User: How can a small helical binder cover exposed aromatic rings while also accommodating the charged and polar side chains around them? That is the problem at this site on an IPExxxVDY family protein from Flavobacteriaceae.

Target sequence, possibly a single domain: MAANYLTFCELDEQDYQIIAVHTVLQDYKLAYLLNNDLGFKFKRIVPDLDYVIEGKKAFFSSFEFEDSKNLIDWYLVKNKYKVKNIEGKSVGLFQTEDTFTSSYVYLQPEVKEADFIVKIQGDFSASKLKNLTQQINKIEGIVTAYAVDTVKLNHKEYLIF

Starting 74-residue minibinder: NSSSSSLSPGEREEELRELLEQFREDLEFFLQIYEYLRERADESEEAREEFEAFQEFMREFMEDFEEKLEELLQ

Folding the sequences together gives this model.
Amino acid sequence: MAANYLTFCELDEQDYQIIAVHTVLQDYKLAYLLNNDLGFKFKRIVPDLDYVIEGKKAFFSSFEFEDSKNLIDWYLVKNKYKVKNIEGKSVGLFQTEDTFTSSYVYLQPEVKEADFIVKIQGDFSASKLKNLTQQINKIEGIVTAYAVDTVKLNHKEYLIF
Amino acid sequence: NSSSSSLSPGEREEELRELLEQFREDLEFFLQIYEYLRERADESEEAREEFEAFQEFMREFMEDFEEKLEELLQ
């Protein structure tokens, strides 16, 4: 019983929380505001997260902050990637041009309205989560932020960084 | 600003040190992003537009820093 709670992978998978963020801000601006206004030290992870989702390559910008004093690993990850779908080639008299439509693929499709996800890996109380969510909602450019019940996510493998 | 002029020399020096350290950290944060976006800017029109938007944001950031510095040194 106790050994199962102490296994590294099981503890990590069960010990995180998610805030969904809908915003007009670019990723670097949101990360900067979190650093400047809320005291994070996010740094961009390079290269971007790279997945195949619905048969398409998708890339998601991400930032991390190792909060060693509180034993929390923080992540800010883009939830949407715009994919150009080639519908065909239009043929002009002088050249062939690709014709595109755009669609989105999502890191977590159950929260499609979210532009970003904040992942909180570590011991973080419900009251701290509520307070942090309220603080994020006060940042200029945030439309809404809310805690996500991770049990309802179907693609948790995309949350392992 | 009367609150700025009320600082002792030691208090002003400490606030200047803190401002410069924060600026150095912010600049490190933005420089890695700048280099990545610049390298990708030729890959697509979207990447180029992203890089151009980031450059404009950086200009605003630098202007904001300059204002903070001027206020502290007055």

Expert: Two binder helices face a patch that includes target Tyr28, Tyr32 and Arg44. All structures and binding changes here are computational predictions, not experimental observations. Each variant carries substitutions in the binder and is compared with the reference, the best design so far.

User: What does p.Ile33Val do?

Expert: Ile33, in the binder's first helix, rests against target Tyr28 and Arg44. The variant ranks lower. Valine keeps the Tyr28 contact but loses Arg44, probably because it is too short to span both.

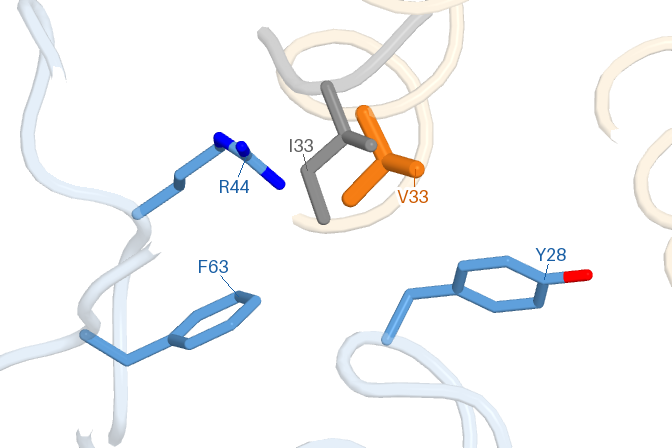
The p.Ile33Val site with target Tyr28, Arg44 and Phe63, showing the old side chain in gray, the new one in orange and target residues in blue. These views use one predicted model apiece and draw its polar contacts as dashes; a bond that most other predictions lack is treated as absent in the text.

User: And p.Phe29Met?

Expert: Binder Phe29, also in the first helix, nestles among target Ala31, Tyr32, Phe42, Lys43 and Phe63. Methionine comes out behind in the prediction. Of those partners it retains only Lys43 and Phe63, although binder Lys68 gains a hydrogen bond to target Asn36. A flexible chain seems to fill this space less well than a broad ring.

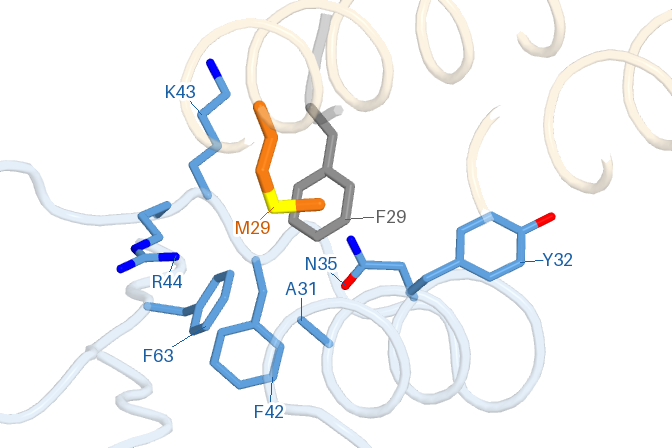
The p.Phe29Met site among target Ala31, Tyr32, Phe42, Lys43 and Phe63.

User: How does p.Ile33Trp fare?

Expert: This replaces the isoleucine lying against target Tyr28 and Arg44, and it ranks far lower. No reliable binding arrangement emerges, so there are no new contacts to interpret. The indole may be too bulky here.

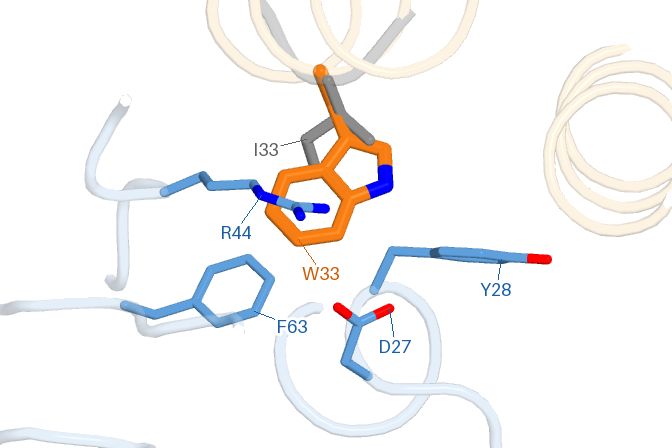
The p.Ile33Trp variant laid onto the earlier design's pose, with target Asp27, Tyr28, Arg44 and Phe63.

User: What about p.Leu37Tyr + p.Glu46Tyr?

Expert: Binder Leu37 only grazes target Arg44, as does Glu46, in the second helix, with target Lys84. The pair is inferior by the score. Tyr37 reaches target Tyr28, Tyr46 finds no lasting partner, and binder Asp26 settles against target Tyr32. Binder Ile33 loses target Arg44, which may offset the gains, but neither substitution can be blamed alone.

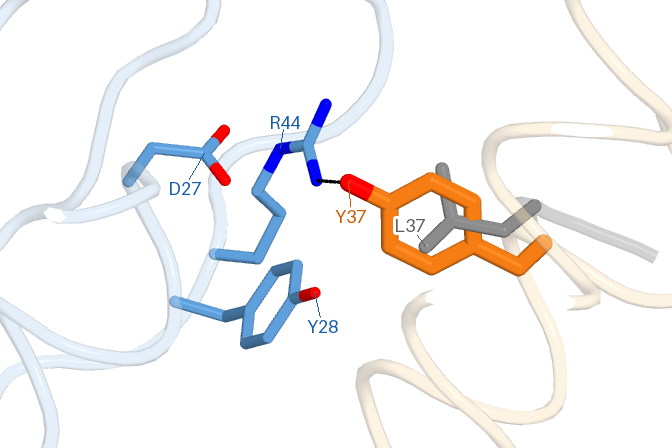
The p.Leu37Tyr site with target Asp27, Tyr28 and Arg44.

User: What happens with p.Phe29Leu + p.Phe54His?

Expert: Binder Phe29 occupies the hollow by target Phe63, while Phe54, in the second helix, meets target Tyr28 through packing and a backbone hydrogen bond. This variant comes out far behind in the prediction. His54 still touches and hydrogen-bonds to Tyr28, but Leu29 makes only glancing contacts. The binder shifts, gaining some contacts elsewhere while its Gln32 and Ile33 let go of target Arg44. One or both phenylalanines probably help seat the helices.

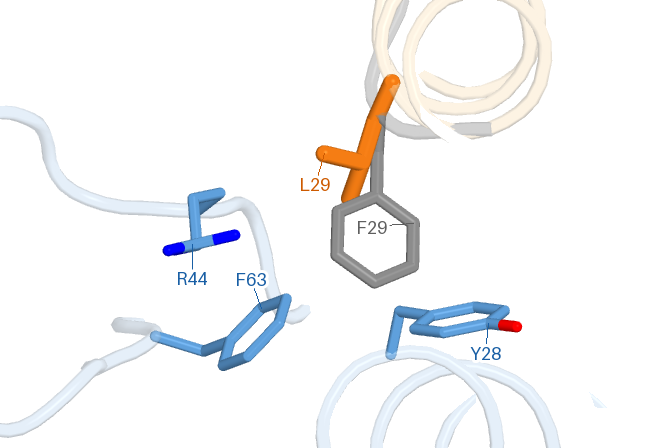
The p.Phe29Leu site, with the old binder laid onto the new pose, beside target Tyr28, Arg44 and Phe63.

User: And p.Phe29Val + p.Ile33Trp?

Expert: The original residues, a helical turn apart, together cover a patch including target Tyr28, Tyr32, Arg44 and Phe63. The combination is predicted to be strongly deleterious. The binder cannot be placed with confidence. Tryptophan alone has that effect too, so valine's share is unknown.

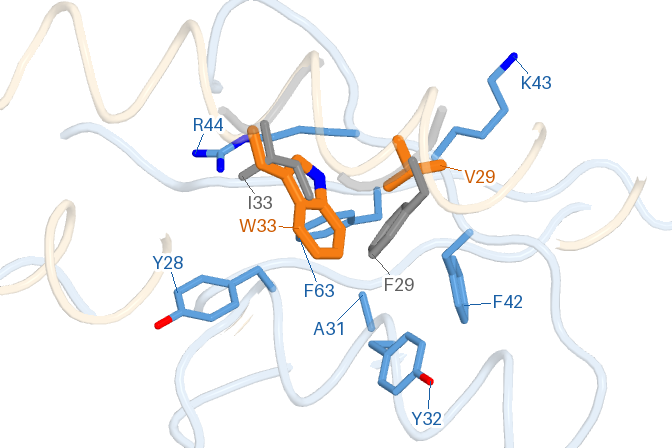
The p.Phe29Val + p.Ile33Trp sites with target Tyr28, Tyr32, Arg44 and Phe63.

User: What does p.Glu50Arg do?

Expert: Binder Glu50, in the second helix, lies near target Asp27, another negative charge. The reversal ranks lower. Arg50 forms a salt bridge with Asp27 but also approaches the positive target Arg44, so it may simply trade one repulsion for another.

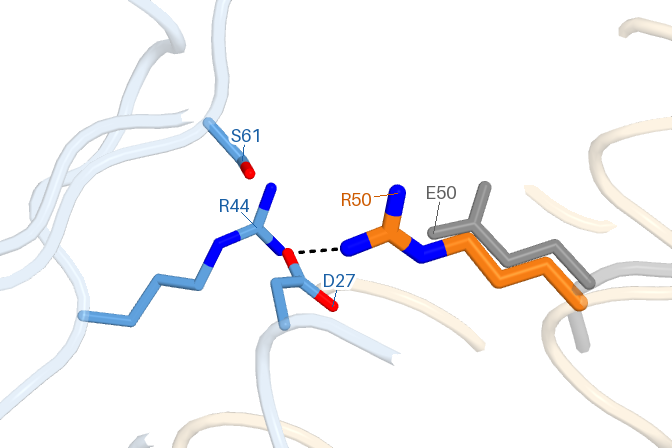
The p.Glu50Arg site with target Asp27, Arg44 and Ser61.

User: How about p.Phe54Arg?

Expert: The binder gives up the phenyl ring that lies on target Tyr28, and the variant is far inferior by the score. Arginine still touches Tyr28, but the backbone hydrogen bond disappears, and binder Phe29 loses target Phe42 and Lys43. A flexible, charged chain is likely a poor stand-in for a nonpolar ring here.

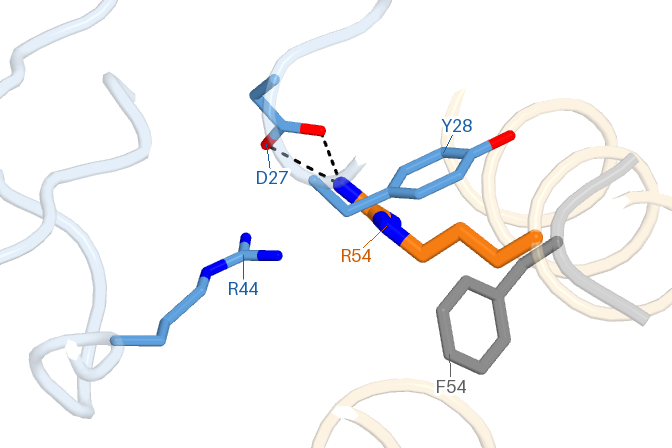
The p.Phe54Arg site with target Asp27, Tyr28 and Arg44.

User: And p.Asp26Asn?

Expert: Binder Asp26, in the first helix, just brushes target Tyr32. This variant ranks higher and becomes the reference. Asn26 lies against Tyr32 and hydrogen-bonds to target Asn36, though binder Phe29 loses target Lys43. A neutral amide can donate hydrogen bonds and sheds water more easily than a carboxylate, which plausibly suits a place beside an aromatic ring.

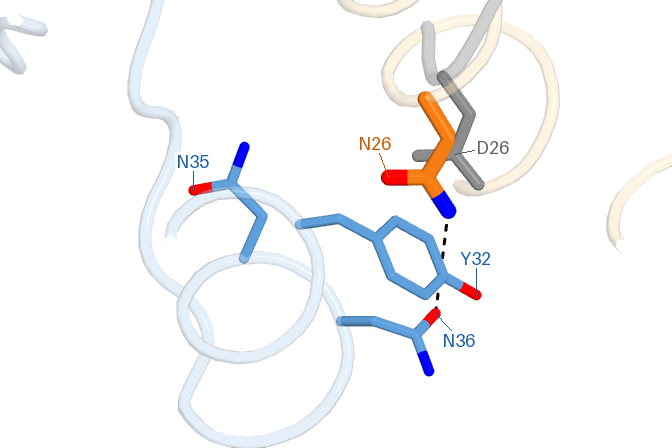
The p.Asp26Asn site with target Tyr32, Asn35 and Asn36.

User: What comes of p.Gln32Asp + p.Phe54Met?

Expert: Binder Gln32 leans on target Arg44 and hydrogen-bonds to its backbone, while binder Phe54 covers target Tyr28. The pair comes out behind in the prediction. Met54 still meets Tyr28, but Asp32 has no stable target contact. The cost could lie in the shorter reach, the missing ring or both.

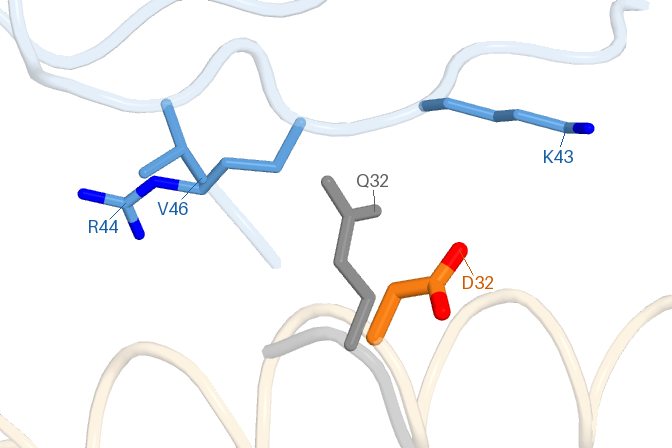
The p.Gln32Asp site with target Lys43, Arg44 and Val46.

User: What about p.Ile33Glu + p.Ala53Glu?

Expert: In this reference, binder Ile33 contacts target Arg44, and Ala53, in the second helix, scarcely reaches target Gln26 and Tyr28. The variant is superior by the score, so both substitutions join Asn26 in the reference. Glu33 lies along Tyr28 and Arg44 and forms a salt bridge with the arginine, while Glu53 hydrogen-bonds to Gln26. Binder Gln32 releases Arg44, and binder Phe29 exchanges target Phe42 for Tyr28. Glutamate at 33 appears to combine packing with a complementary charge, though this pair alone cannot assign credit.

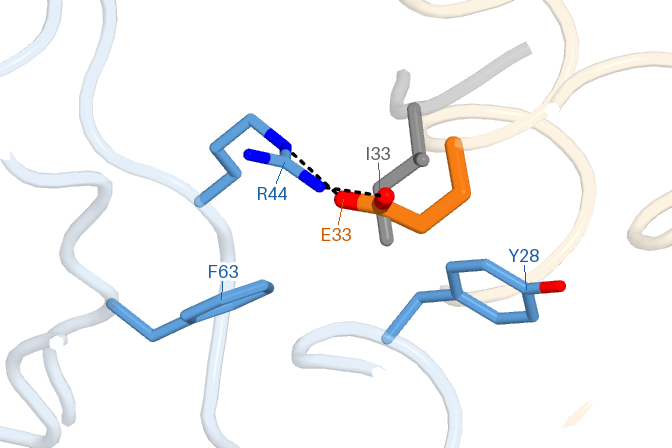
The p.Ile33Glu site with target Tyr28, Arg44 and Phe63.

User: How does p.Glu33Thr compare?

Expert: Binder Glu33 touches target Tyr28 and pairs with target Arg44. Threonine ranks far lower. It hardly reaches either, and although binder Gln32 regains Arg44, that apparently cannot replace the lost packing and salt bridge.

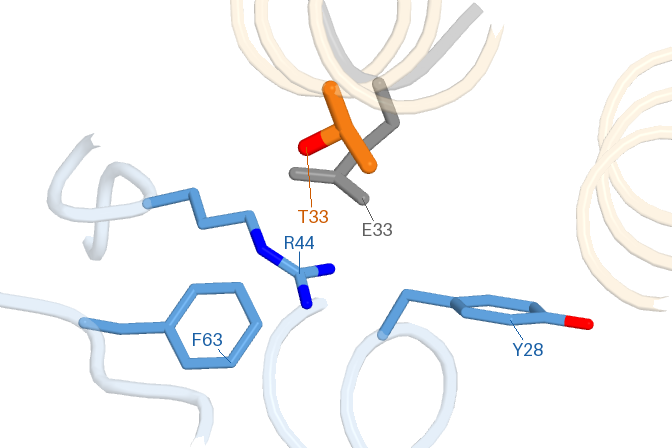
The p.Glu33Thr site with target Tyr28, Arg44 and Phe63.

User: And p.Glu33Val + p.Phe54Tyr?

Expert: Both binder residues contact target Tyr28, and Glu33 also holds target Arg44. Together the substitutions are predicted to be deleterious. Val33 only skims the target, while Tyr54 stays on Tyr28 without the backbone hydrogen bond. Losing the salt bridge probably contributes, but the two effects are not separated.

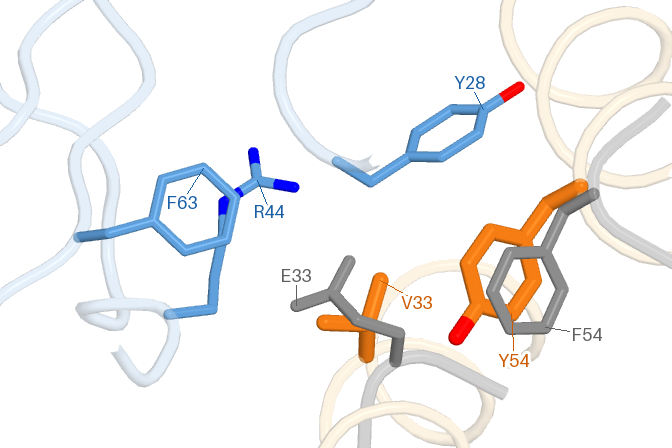
The p.Glu33Val + p.Phe54Tyr sites with target Tyr28, Arg44 and Phe63.

User: What happens with p.Glu28Tyr + p.Glu33Tyr?

Expert: Binder Glu28 and Glu33 form salt bridges from the first helix to target Lys43 and Arg44, respectively. The variant falls far behind in the prediction. The tyrosine at binder position 28 finds no steady partner. Tyr33 contacts target Tyr28 and hydrogen-bonds to target Asp27 and Arg44, yet both salt bridges are gone, as are the hydrogen bonds to target Asn36. The new contacts seem a poor exchange.

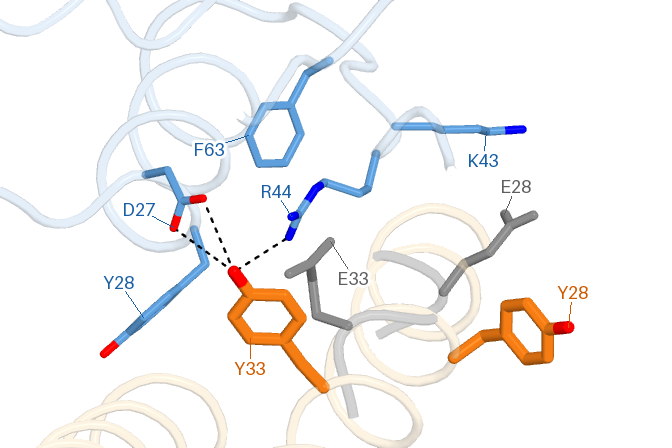
The p.Glu28Tyr + p.Glu33Tyr sites with target Asp27, Tyr28, Lys43 and Arg44.

User: What does p.Phe61Tyr do?

Expert: Binder Phe61, in the second helix, rests on target Tyr32. The substitution is predicted to be about neutral and is not carried forward. Tyrosine keeps that contact, suggesting room for a hydroxyl, although binder Gln22 loses its hydrogen bond to target Asn36.

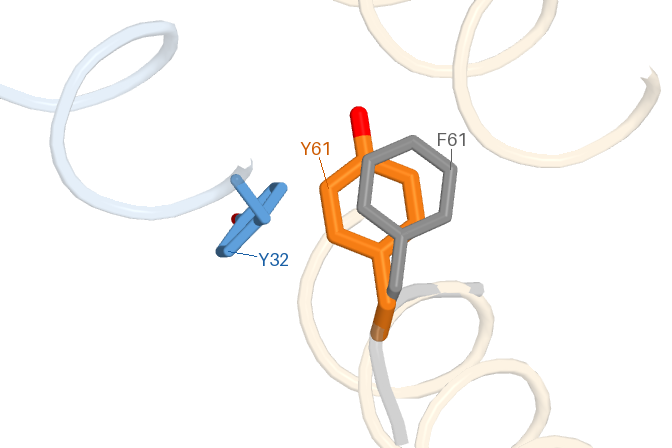
The p.Phe61Tyr site with target Tyr32.

User: And p.Phe54Tyr by itself?

Expert: Binder Phe54 has its packing and backbone hydrogen bond with target Tyr28. Tyrosine ranks lower. Both interactions survive, and although binder Arg40 comes near the like-charged target Arg44, the contacts do not clearly explain the result.

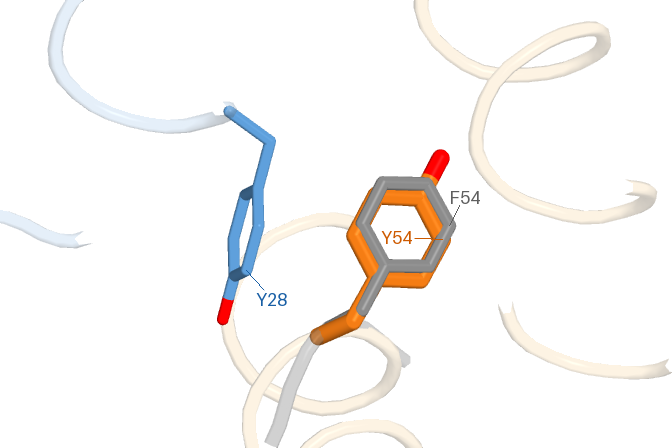
The p.Phe54Tyr site with target Tyr28.

User: How about p.Glu53Val?

Expert: Binder Glu53 hydrogen-bonds to target Gln26. The variant ranks about level, and the reference stays. Valine makes only slight contact, and binder Phe54 loses its backbone hydrogen bond to target Tyr28. Neither bond seems essential, which points to Glu33 as the main source of the earlier paired gain.

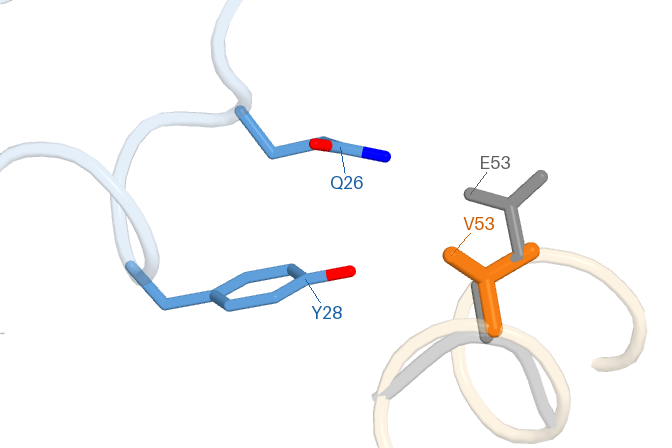
The p.Glu53Val site with target Gln26 and Tyr28.

User: What about p.Glu33Ala?

Expert: This trims the binder glutamate that spans target Tyr28 and Arg44. It is predicted to be strongly deleterious. Alanine still touches Tyr28 but loses Arg44, and binder Phe54's backbone hydrogen bond goes too. As with threonine, the likely cause is the loss of reach and charge.

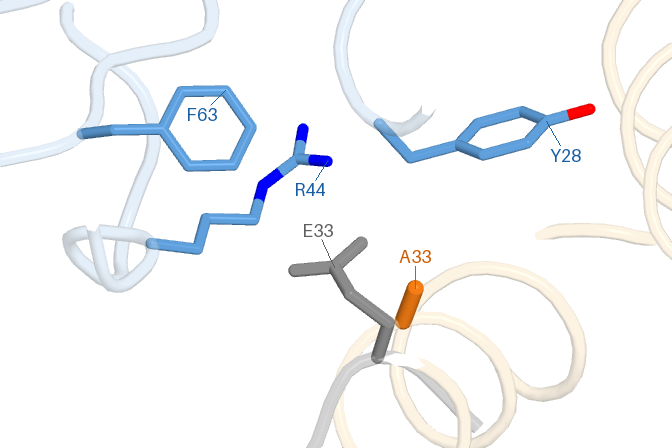
The p.Glu33Ala site with target Tyr28, Arg44 and Phe63.

User: And p.Asn26Asp + p.Glu67Arg?

Expert: Binder Asn26 contacts target Tyr32 and Asn36, whereas binder Glu67 has no consistent target partner. The pair is inferior by the score. Asp26 stays against Tyr32, but both it and binder Gln22 lack hydrogen bonds to Asn36. Arg67 makes no steady contact either, so the lost amide is the likelier cause, in keeping with p.Asp26Asn.

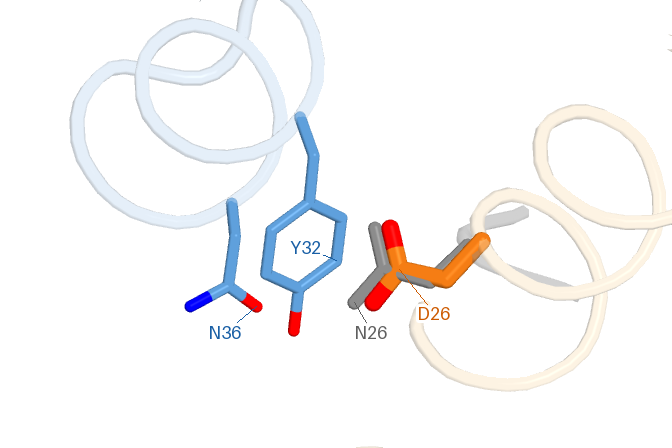
The p.Asn26Asp site with target Tyr32 and Asn36.

User: Which design is best overall?

Expert: The one carrying p.Asp26Asn + p.Ile33Glu + p.Ala53Glu. It ranks far higher than the start, and its interface is predicted with confidence.

Final sequence: NSSSSSLSPGEREEELRELLEQFRENLEFFLQEYEYLRERADESEEAREEFEEFQEFMREFMEDFEEKLEELLQ

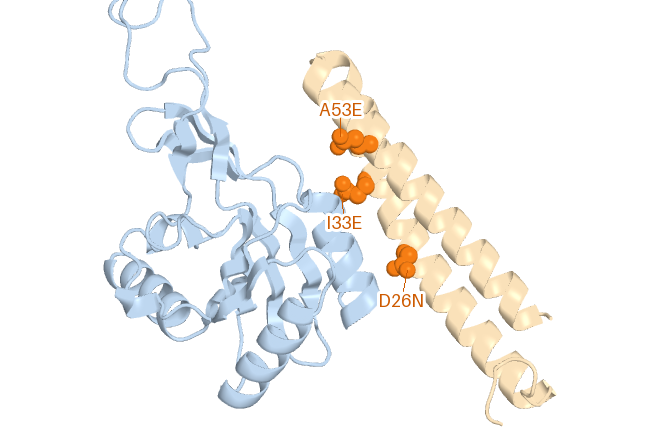
The whole final complex, with the target pale blue, the binder pale orange and side chains that differ from the start as orange spheres.

User: What does this target want from a binder?

Expert: The predictions favor an aromatic core with well-matched polar residues around it. Binder Phe29 fits among target Tyr28, Ala31, Tyr32 and Phe63, and binder Phe54 covers target Tyr28. Every variant replacing either ranks lower. Binder Phe30, Phe57 and Phe61 gather around target Tyr32; the first two are untested, and position 61 tolerates tyrosine.

Beside that core, the predictions favor glutamate at binder position 33, long enough to lie along target Tyr28 and pair with target Arg44, and a neutral amide at 26, next to target Tyr32 and Asn36. Position 53 is more permissive. Binder Glu25, Glu28 and Glu46 pair with target Lys41, Lys43 and Lys84, though no variant isolates their value.

The predictions argue against short or bulky uncharged side chains at binder position 33, a carboxylate at 26, and arginine at 50 or 54. An added contact is not enough, since it has to be weighed against the neighboring charges and the packing it displaces.